Editing a minibinder against a Rotaria phytanoyl-CoA dioxygenase

Target, phytanoyl-CoA dioxygenase from Rotaria (possibly one domain of it): MDQPISHSSKTDIEIDYTTPTDASNGQIRRDQPETWSNPWLNSCVYGVINGRGIGQSDFLWNIRSNRQVKKVYAHIWNTQQLLVSFDGCCIFRDWRNNPEWKTRSGWYHVDQNPKNKPNRCCIQGFVTLTDQNEKTGGLIVFPHSHLRFHELDEVTKYSKDFIEIPNEHSIITRGKLVHCQAGDLVLWDSRMVHCNSPATAIEERAKDEPVDLLRIVAYVSMSPTSFVCDQSLEEFRKKRKQMVENNCTLTHWSTELVMTGILFN

Starting binder, 84 residues: DDDYDERPEELFSFEKGDLAVSVILFTYTDKETGDRFYIVRIQQRYRDPDTGEIENSRVLVIFNEREEAEEFIDSLERYYRSLE

Predicted structure:
Amino acid sequence: MDQPISHSSKTDIEIDYTTPTDASNGQIRRDQPETWSNPWLNSCVYGVINGRGIGQSDFLWNIRSNRQVKKVYAHIWNTQQLLVSFDGCCIFRDWRNNPEWKTRSGWYHVDQNPKNKPNRCCIQGFVTLTDQNEKTGGLIVFPHSHLRFHELDEVTKYSKDFIEIPNEHSIITRGKLVHCQAGDLVLWDSRMVHCNSPATAIEERAKDEPVDLLRIVAYVSMSPTSFVCDQSLEEFRKKRKQMVENNCTLTHWSTELVMTGILFN
Amino acid sequence: DDDYDERPEELFSFEKGDLAVSVILFTYTDKETGDRFYIVRIQQRYRDPDTGEIENSRVLVIFNEREEAEEFIDSLERYYRSLE
Repeated sequence: MDQPISHSSKTDIEIDYTTPTDASNGQIRRDQPETWSNPWLNSCVYGVINGRGIGQSDFLWNIRSNRQVKKVYAHIWNTQQLLVSFDGCCIFRDWRNNPEWKTRSGWYHVDQNPKNKPNRCCIQGFVTLTDQNEKTGGLIVFPHSHLRFHELDEVTKYSKDFIEIPNEHSIITRGKLVHCQAGDLVLWDSRMVHCNSPATAIEERAKDEPVDLLRIVAYVSMSPTSFVCDQSLEEFRKKRKQMVENNCTLTHWSTELVMTGILFN
Repeated sequence: DDDYDERPEELFSFEKGDLAVSVILFTYTDKETGDRFYIVRIQQRYRDPDTGEIENSRVLVIFNEREEAEEFIDSLERYYRSLE
């Protein structure tokens, strides 16, 4: 099993991020709004942060190294031989401080290609550091969409696993905002259509309301080592070590080396 | 968000020493269509081996079919019973 660089069992940690290439903007603190103007956050219109070394941050390593998370995935896959994703996180800033910080709605998608990966092969998840409800926004899932997964062939143009679904597609029905509490691990099948909802509750900030980010989730997924194909596990682990050493952020796929975009290592 | 009826059902619990586990199946029924989906909530209290302190954890696993949720819960129950 891949060993984490840092050891932590806690899910209530501060976000403390530094990249090799961005030392001037490395820290985002949940209780200090002056840190929320970080240029990186300004470019994440759906709140998802998936580049610039975030996947190798102390923050995400503390979360993904949690033994309880591994235990759950071991039950799901009926094996202890698991690899963990080097995925990113999601942050919603309190847009009452700055209306331009409100994340966009929509962006319905699946993260599994229906042509290349038609069957169950990944369980996505996150650990949340914040409560999730209408006041914070959060994960919306579309129940029953997995039954219609093959219909997404018609909107699948490339071999990539991110499949964006047009807003008017009939698979997009009544979604469900997943209510959960800080510290929860939330899991779903990667064939399920989902998106994020922005915070939709409109209330003026109470004078004694604590200052915090509206949403903080750390994406984490684990898959069996037996899913590694076309190379030996030893060879693959060597490549994973290189990804760690190069501060690479990948995706929810732990048994493939899939880059999230054209950002940098 | 009031579009679904929620019905909780505790399917099993387990205790041994400092370990306590409660597994609840939540059935969500769309009020308009009658369509259902399921969330299994696993709540655990345990002694953290690194700190020695009692910790709590919660896991939510989303299922589309009751049978999938029941198979997962049966796997969990077999595991915890083996610890007796």

The site comprised a target strand around L185 and L187, a helical face from R67 to I76, and the segments bearing P143, H144, H146, R174 and K176. The binder's fourth strand paired with the target strand through backbone hydrogen bonds, its helix lay against the helical face, and aromatic and acidic side chains met K176 and R174. All structures and outcomes here are computed predictions, untested by experiment.

1. L60K ranked far worse than the starting design. Binder L60, in the pairing strand, had rested against target C180 and V186, and the mutant could not be placed reliably on the target. A charge was probably costly on this nonpolar patch.

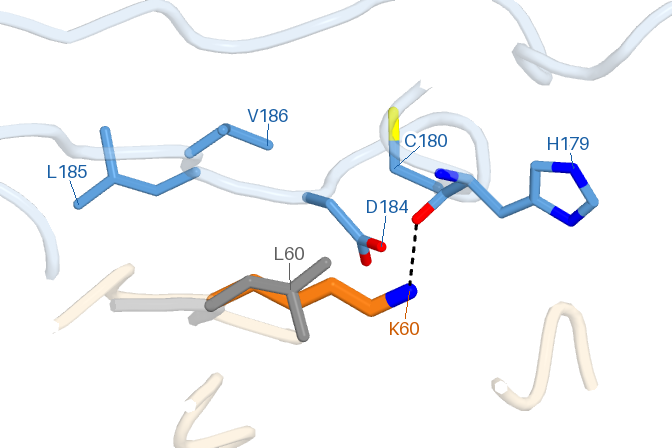
L60K near target C180 and V186, with the old side chain gray, the new one orange and target residues blue. Throughout, dashed lines are the polar contacts of just the one model drawn; a bond that most other predictions lack is treated as absent in the text.

2. E32G+V59I was predicted to be neutral. Glycine gave up a binder loop's salt bridge to target R174, while isoleucine kept the pairing strand's contacts with target V72 and L185. The bridge may have been dispensable because binder D3 and D30 also engaged R174.

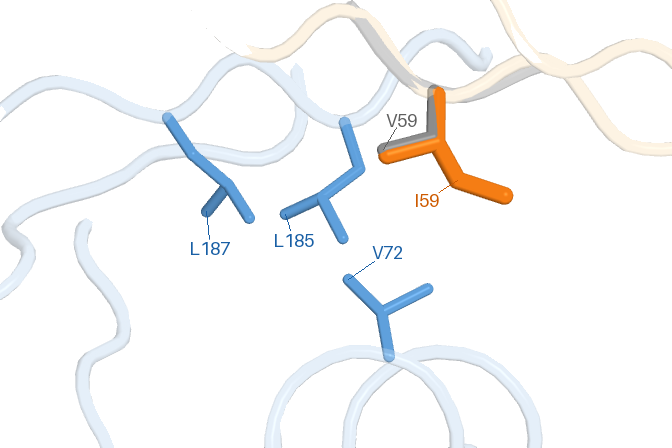
V59I beside target V72, L185 and L187.

3. F37H+R58I was a much poorer predicted binder, with no dependable binding mode. Binder F37, in the third strand, had covered target P143 and K176. Binder R58, in the fourth, had hydrogen-bonded to target Q181 and formed a salt bridge with D184. Either substitution could have been responsible.

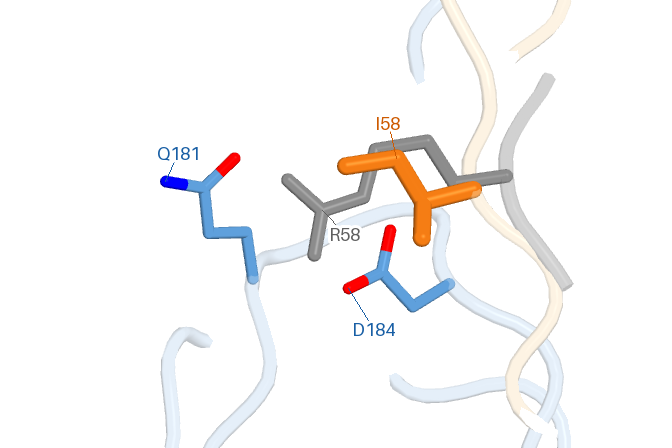
R58I beside target Q181 and D184.

4. L60F underperformed in silico. The backbone pairing survived, but the ring touched target D184 and V186 instead of C180 and V186. Leucine's branched shape apparently suited the patch better.

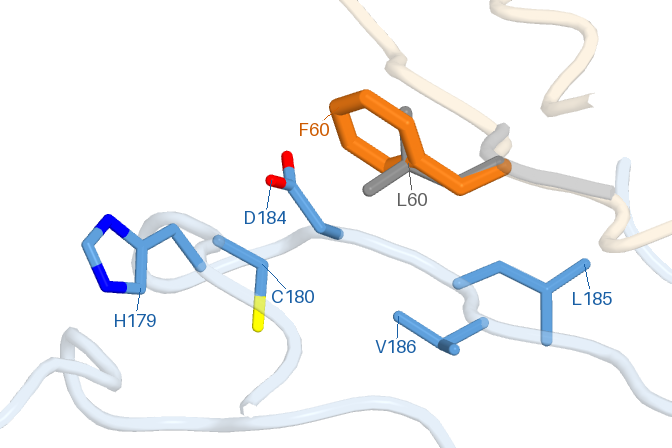
L60F near target C180, D184 and V186.

5. Y46R+D48A ranked about level with the starting design. In the binder's third strand, arginine only grazed target Q68, where tyrosine had rested, and alanine dropped a hydrogen bond to target S9. Binder D50 also lost its salt bridge to target R67, suggesting that these peripheral contacts contributed little.

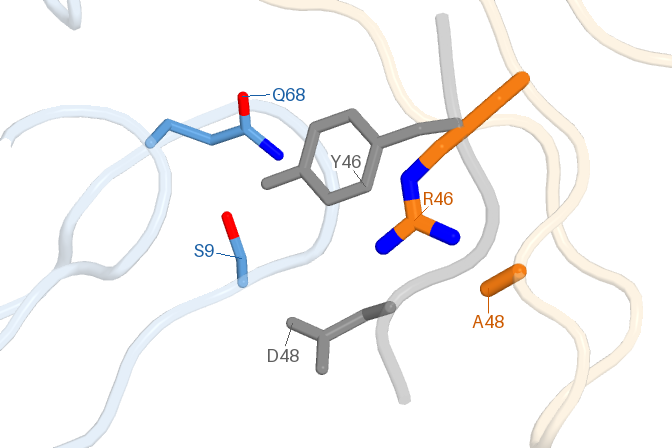
Y46R+D48A with target S9 and Q68.

6. Y80E was predicted to impair binding. On the binder's helix, a hydrogen bond to target K71 became a salt bridge. An exposed ion pair competes with water, and perhaps could not make up for the lost ring.

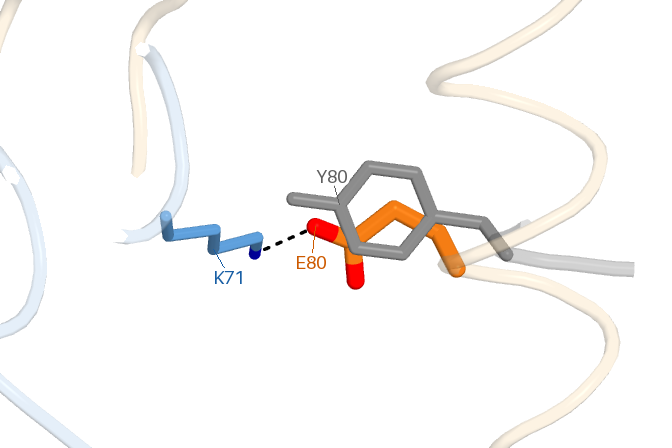
Y80E beside target K71.

7. F37Y+D50E ranked worse. Tyrosine retained the contacts with target P143 and K176, but the longer loop glutamate no longer held target R67. Binder Y28, Q44 and L60 lost contacts with target K176, Q68 and V186, respectively, and a new salt bridge from binder E68 to target R191 evidently did not compensate. The edits' effects could not be separated.

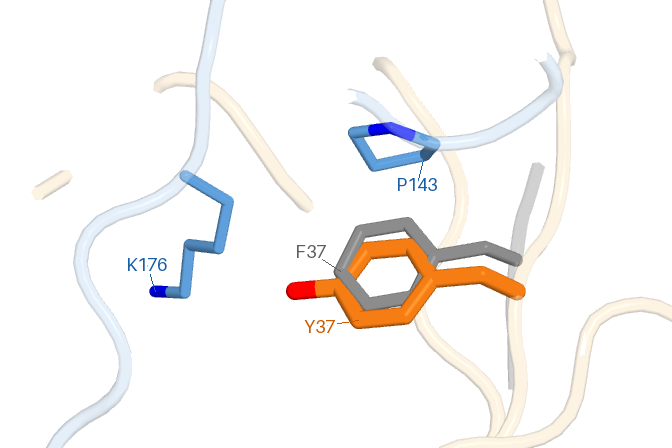
F37Y beside target P143 and K176.

8. V59Y was predicted to be deleterious. Tyrosine kept the contacts with target V72 and L185 and also reached Q68. Despite that extra reach, the ring may have crowded the junction between the target's strand and helix.

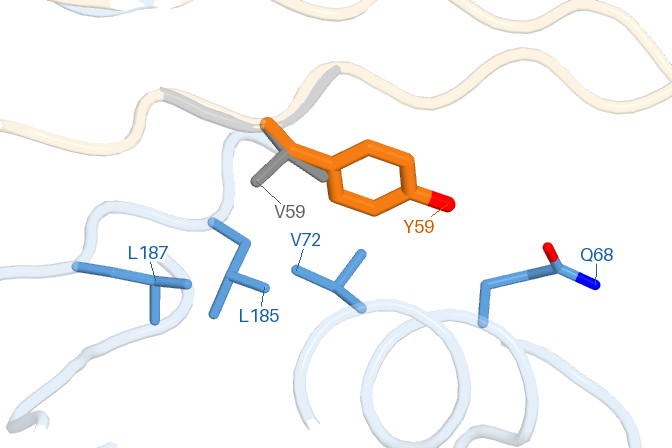
V59Y among target Q68, V72, L185 and L187.

9. F37I+I62M underperformed by a large margin in silico. Isoleucine at 37 kept target P143 but exchanged K176 for M192. Methionine at 62, in the pairing strand, left target W188 and M192 for V141 and V178. The binder shifted, and its D3 and Y4 lost their hold on target R174. Shape seemed to matter, since both replacements were hydrophobic.

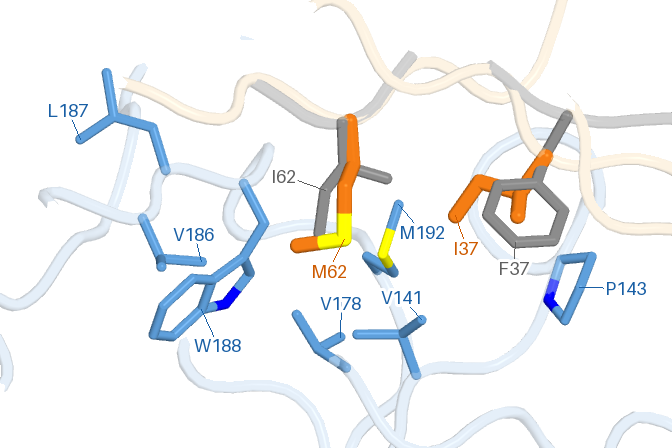
F37I+I62M near target V141, P143, V178, W188 and M192.

10. Q44F+L60F left the ranking essentially unchanged. In the third strand, F44 lay against target Q68, replacing hydrogen bonds to Q68 and K71, while the F60 side chain touched only target D184. The binder moved, gaining nonpolar contacts with target V141 and V72 but losing those made by its Y4. Since L60F alone had ranked worse, Q44F appeared to offset it.

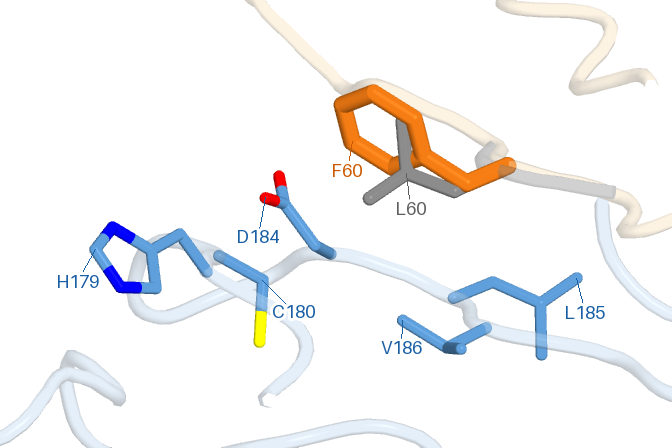
L60F in the double mutant, near target C180, D184 and V186.

11. D35N+L60Y was neither a better nor a poorer predicted binder. Asparagine, in the third strand, stayed against target H144. Tyrosine preserved both of leucine's side-chain partners, target C180 and V186, and added D184. That coverage might explain why this ring was tolerated, although D35N could also have contributed.

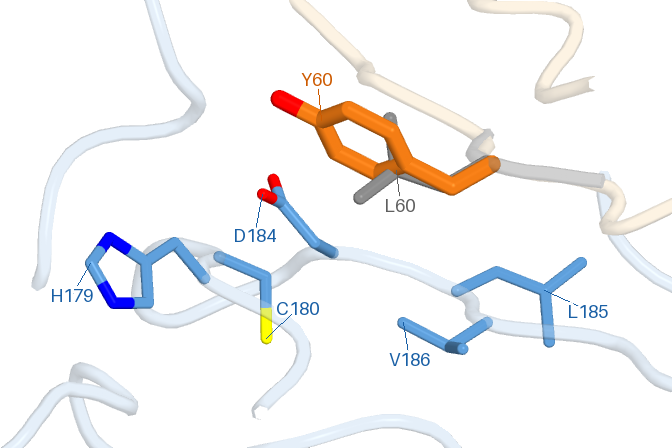
L60Y near target C180, D184 and V186.

12. N64I ranked worse. This loop residue, just beyond the pairing strand, still touched target H146 and now reached M192, but could no longer hydrogen-bond to the histidine. The polar bond was probably worth more than the added nonpolar contact.

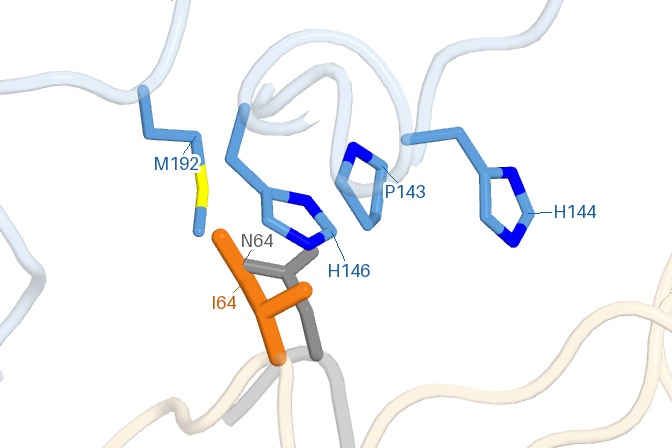
N64I near target H146 and M192.

13. Y4D+I62D was predicted to be strongly deleterious, and its placement on the target was uncertain. Binder Y4, in the first strand, had lain against target K176 and hydrogen-bonded to the R174 backbone. Binder I62 had nestled against target W188 and M192. Burying a carboxylate there was a plausible cause, but Y4D could have shared the blame.

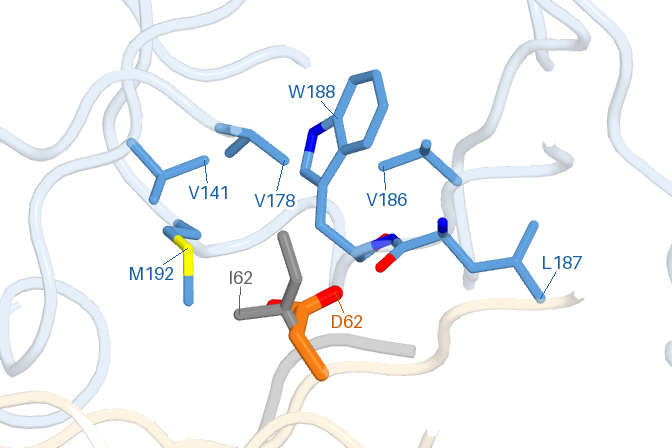
I62D laid onto the earlier design's pose, near target V186, W188 and M192.

14. L76F had no appreciable effect in silico. The larger side chain on the binder's helix kept target H75 and added V72. There seemed to be room for a ring, but no reward for it.

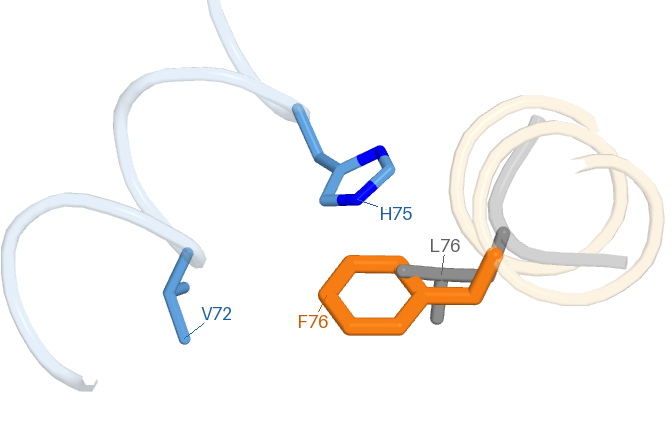
L76F beside target V72 and H75.

15. V59A outperformed the starting design in silico and became the best design so far. Alanine kept target L185 but released V72, which binder F72 now touched. That new contact had also appeared in mutants that did not improve, so it was not a sufficient explanation. Given the result with tyrosine, a small side chain may simply have eased a tight fit.

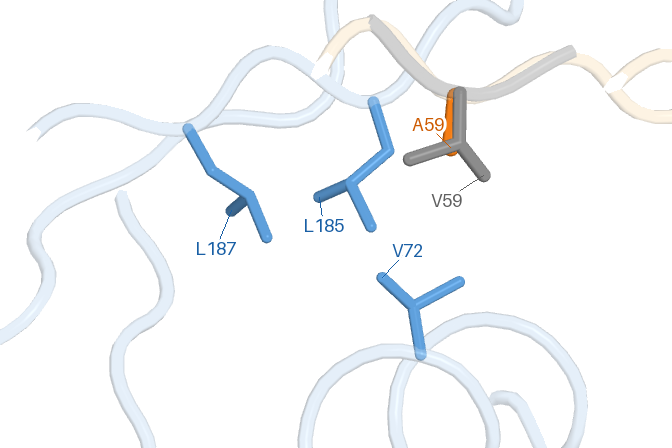
V59A beside target V72, L185 and L187.

16. L60R, added to the V59A design, ranked far worse. Arginine kept the backbone pairing and target C180 and formed a salt bridge with D184, but lost V186. Binder D30 and E32 also lost their bridges to target R174. As with lysine, charge appeared to be a poor substitute for nonpolar packing.

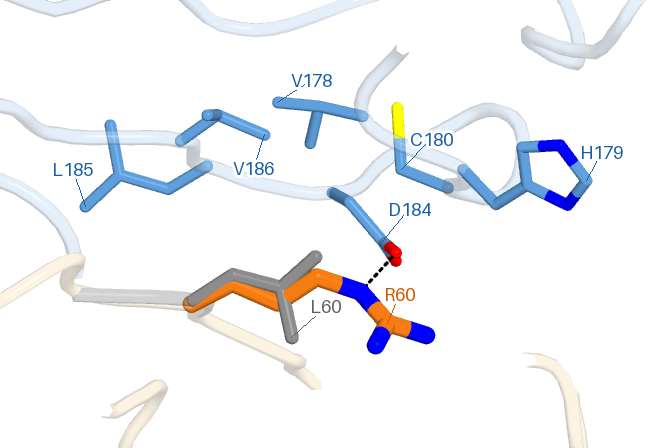
L60R near target C180, D184 and V186.

17. Y4W+R36A, also added to the V59A design, was predicted to improve binding and was retained. In that parent, binder Y4 touched target P143 and K176. Tryptophan kept both and traded the hydrogen bond to the R174 backbone for packing against that residue. Alanine at 36, in the third strand, preserved a backbone hydrogen bond with target H144, and binder E65 gained a hydrogen bond to target H146. The broader ring may have helped, but neither edit was tested alone.

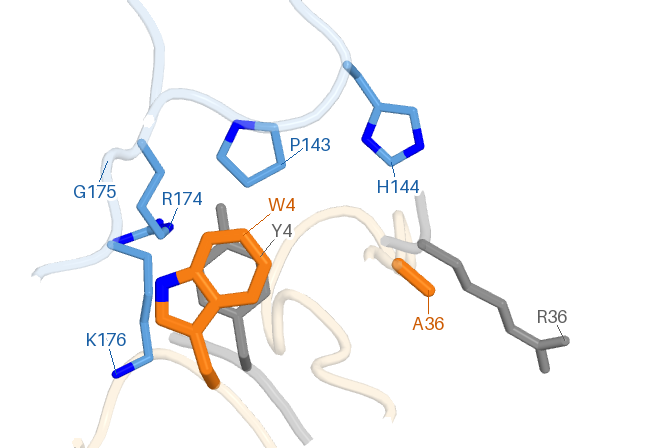
Y4W+R36A near target P143, H144, R174 and K176.

The best design overall carried Y4W+R36A+V59A. It ranked better than the start, and its interface was predicted with confidence.

Final binder: DDDWDERPEELFSFEKGDLAVSVILFTYTDKETGDAFYIVRIQQRYRDPDTGEIENSRALVIFNEREEAEEFIDSLERYYRSLE

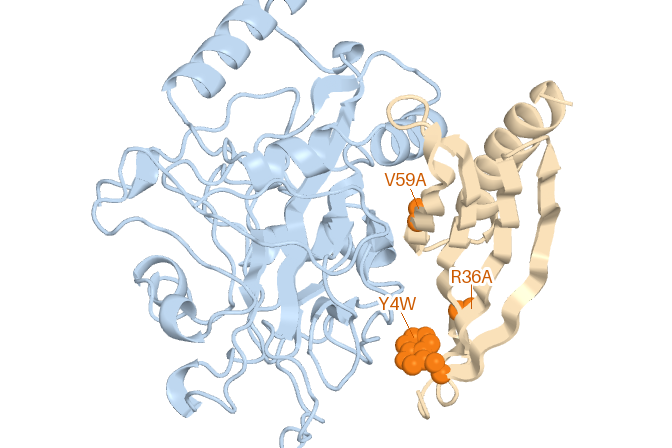
The final complex, with the target pale blue, the binder pale orange and side chains that differ from the start as orange spheres.

For this target, the predictions favored a binder strand, residues 58 to 62, paired with target L185 and L187. Along it they favored a small alanine at 59, leucine at 60 against target C180 and V186, and isoleucine at 62 against target W188 and M192. Arginine at 58, facing target D184, and phenylalanine at 37, over target P143 and K176, were also worth keeping, though they, like I62, were only ever changed alongside another edit.

Around this core, the predictions favored asparagine at binder position 64 for target H146, tyrosine at 80 for target K71, and tryptophan at 4, together with alanine at 36, near target P143, R174 and K176. Binder positions 32, 46, 48 and 76 appeared forgiving. The changes to avoid were a positive charge at 60, a bulky ring at 59, glutamate at 80, loss of the hydrogen bond at 64 and, probably, an acid at 62.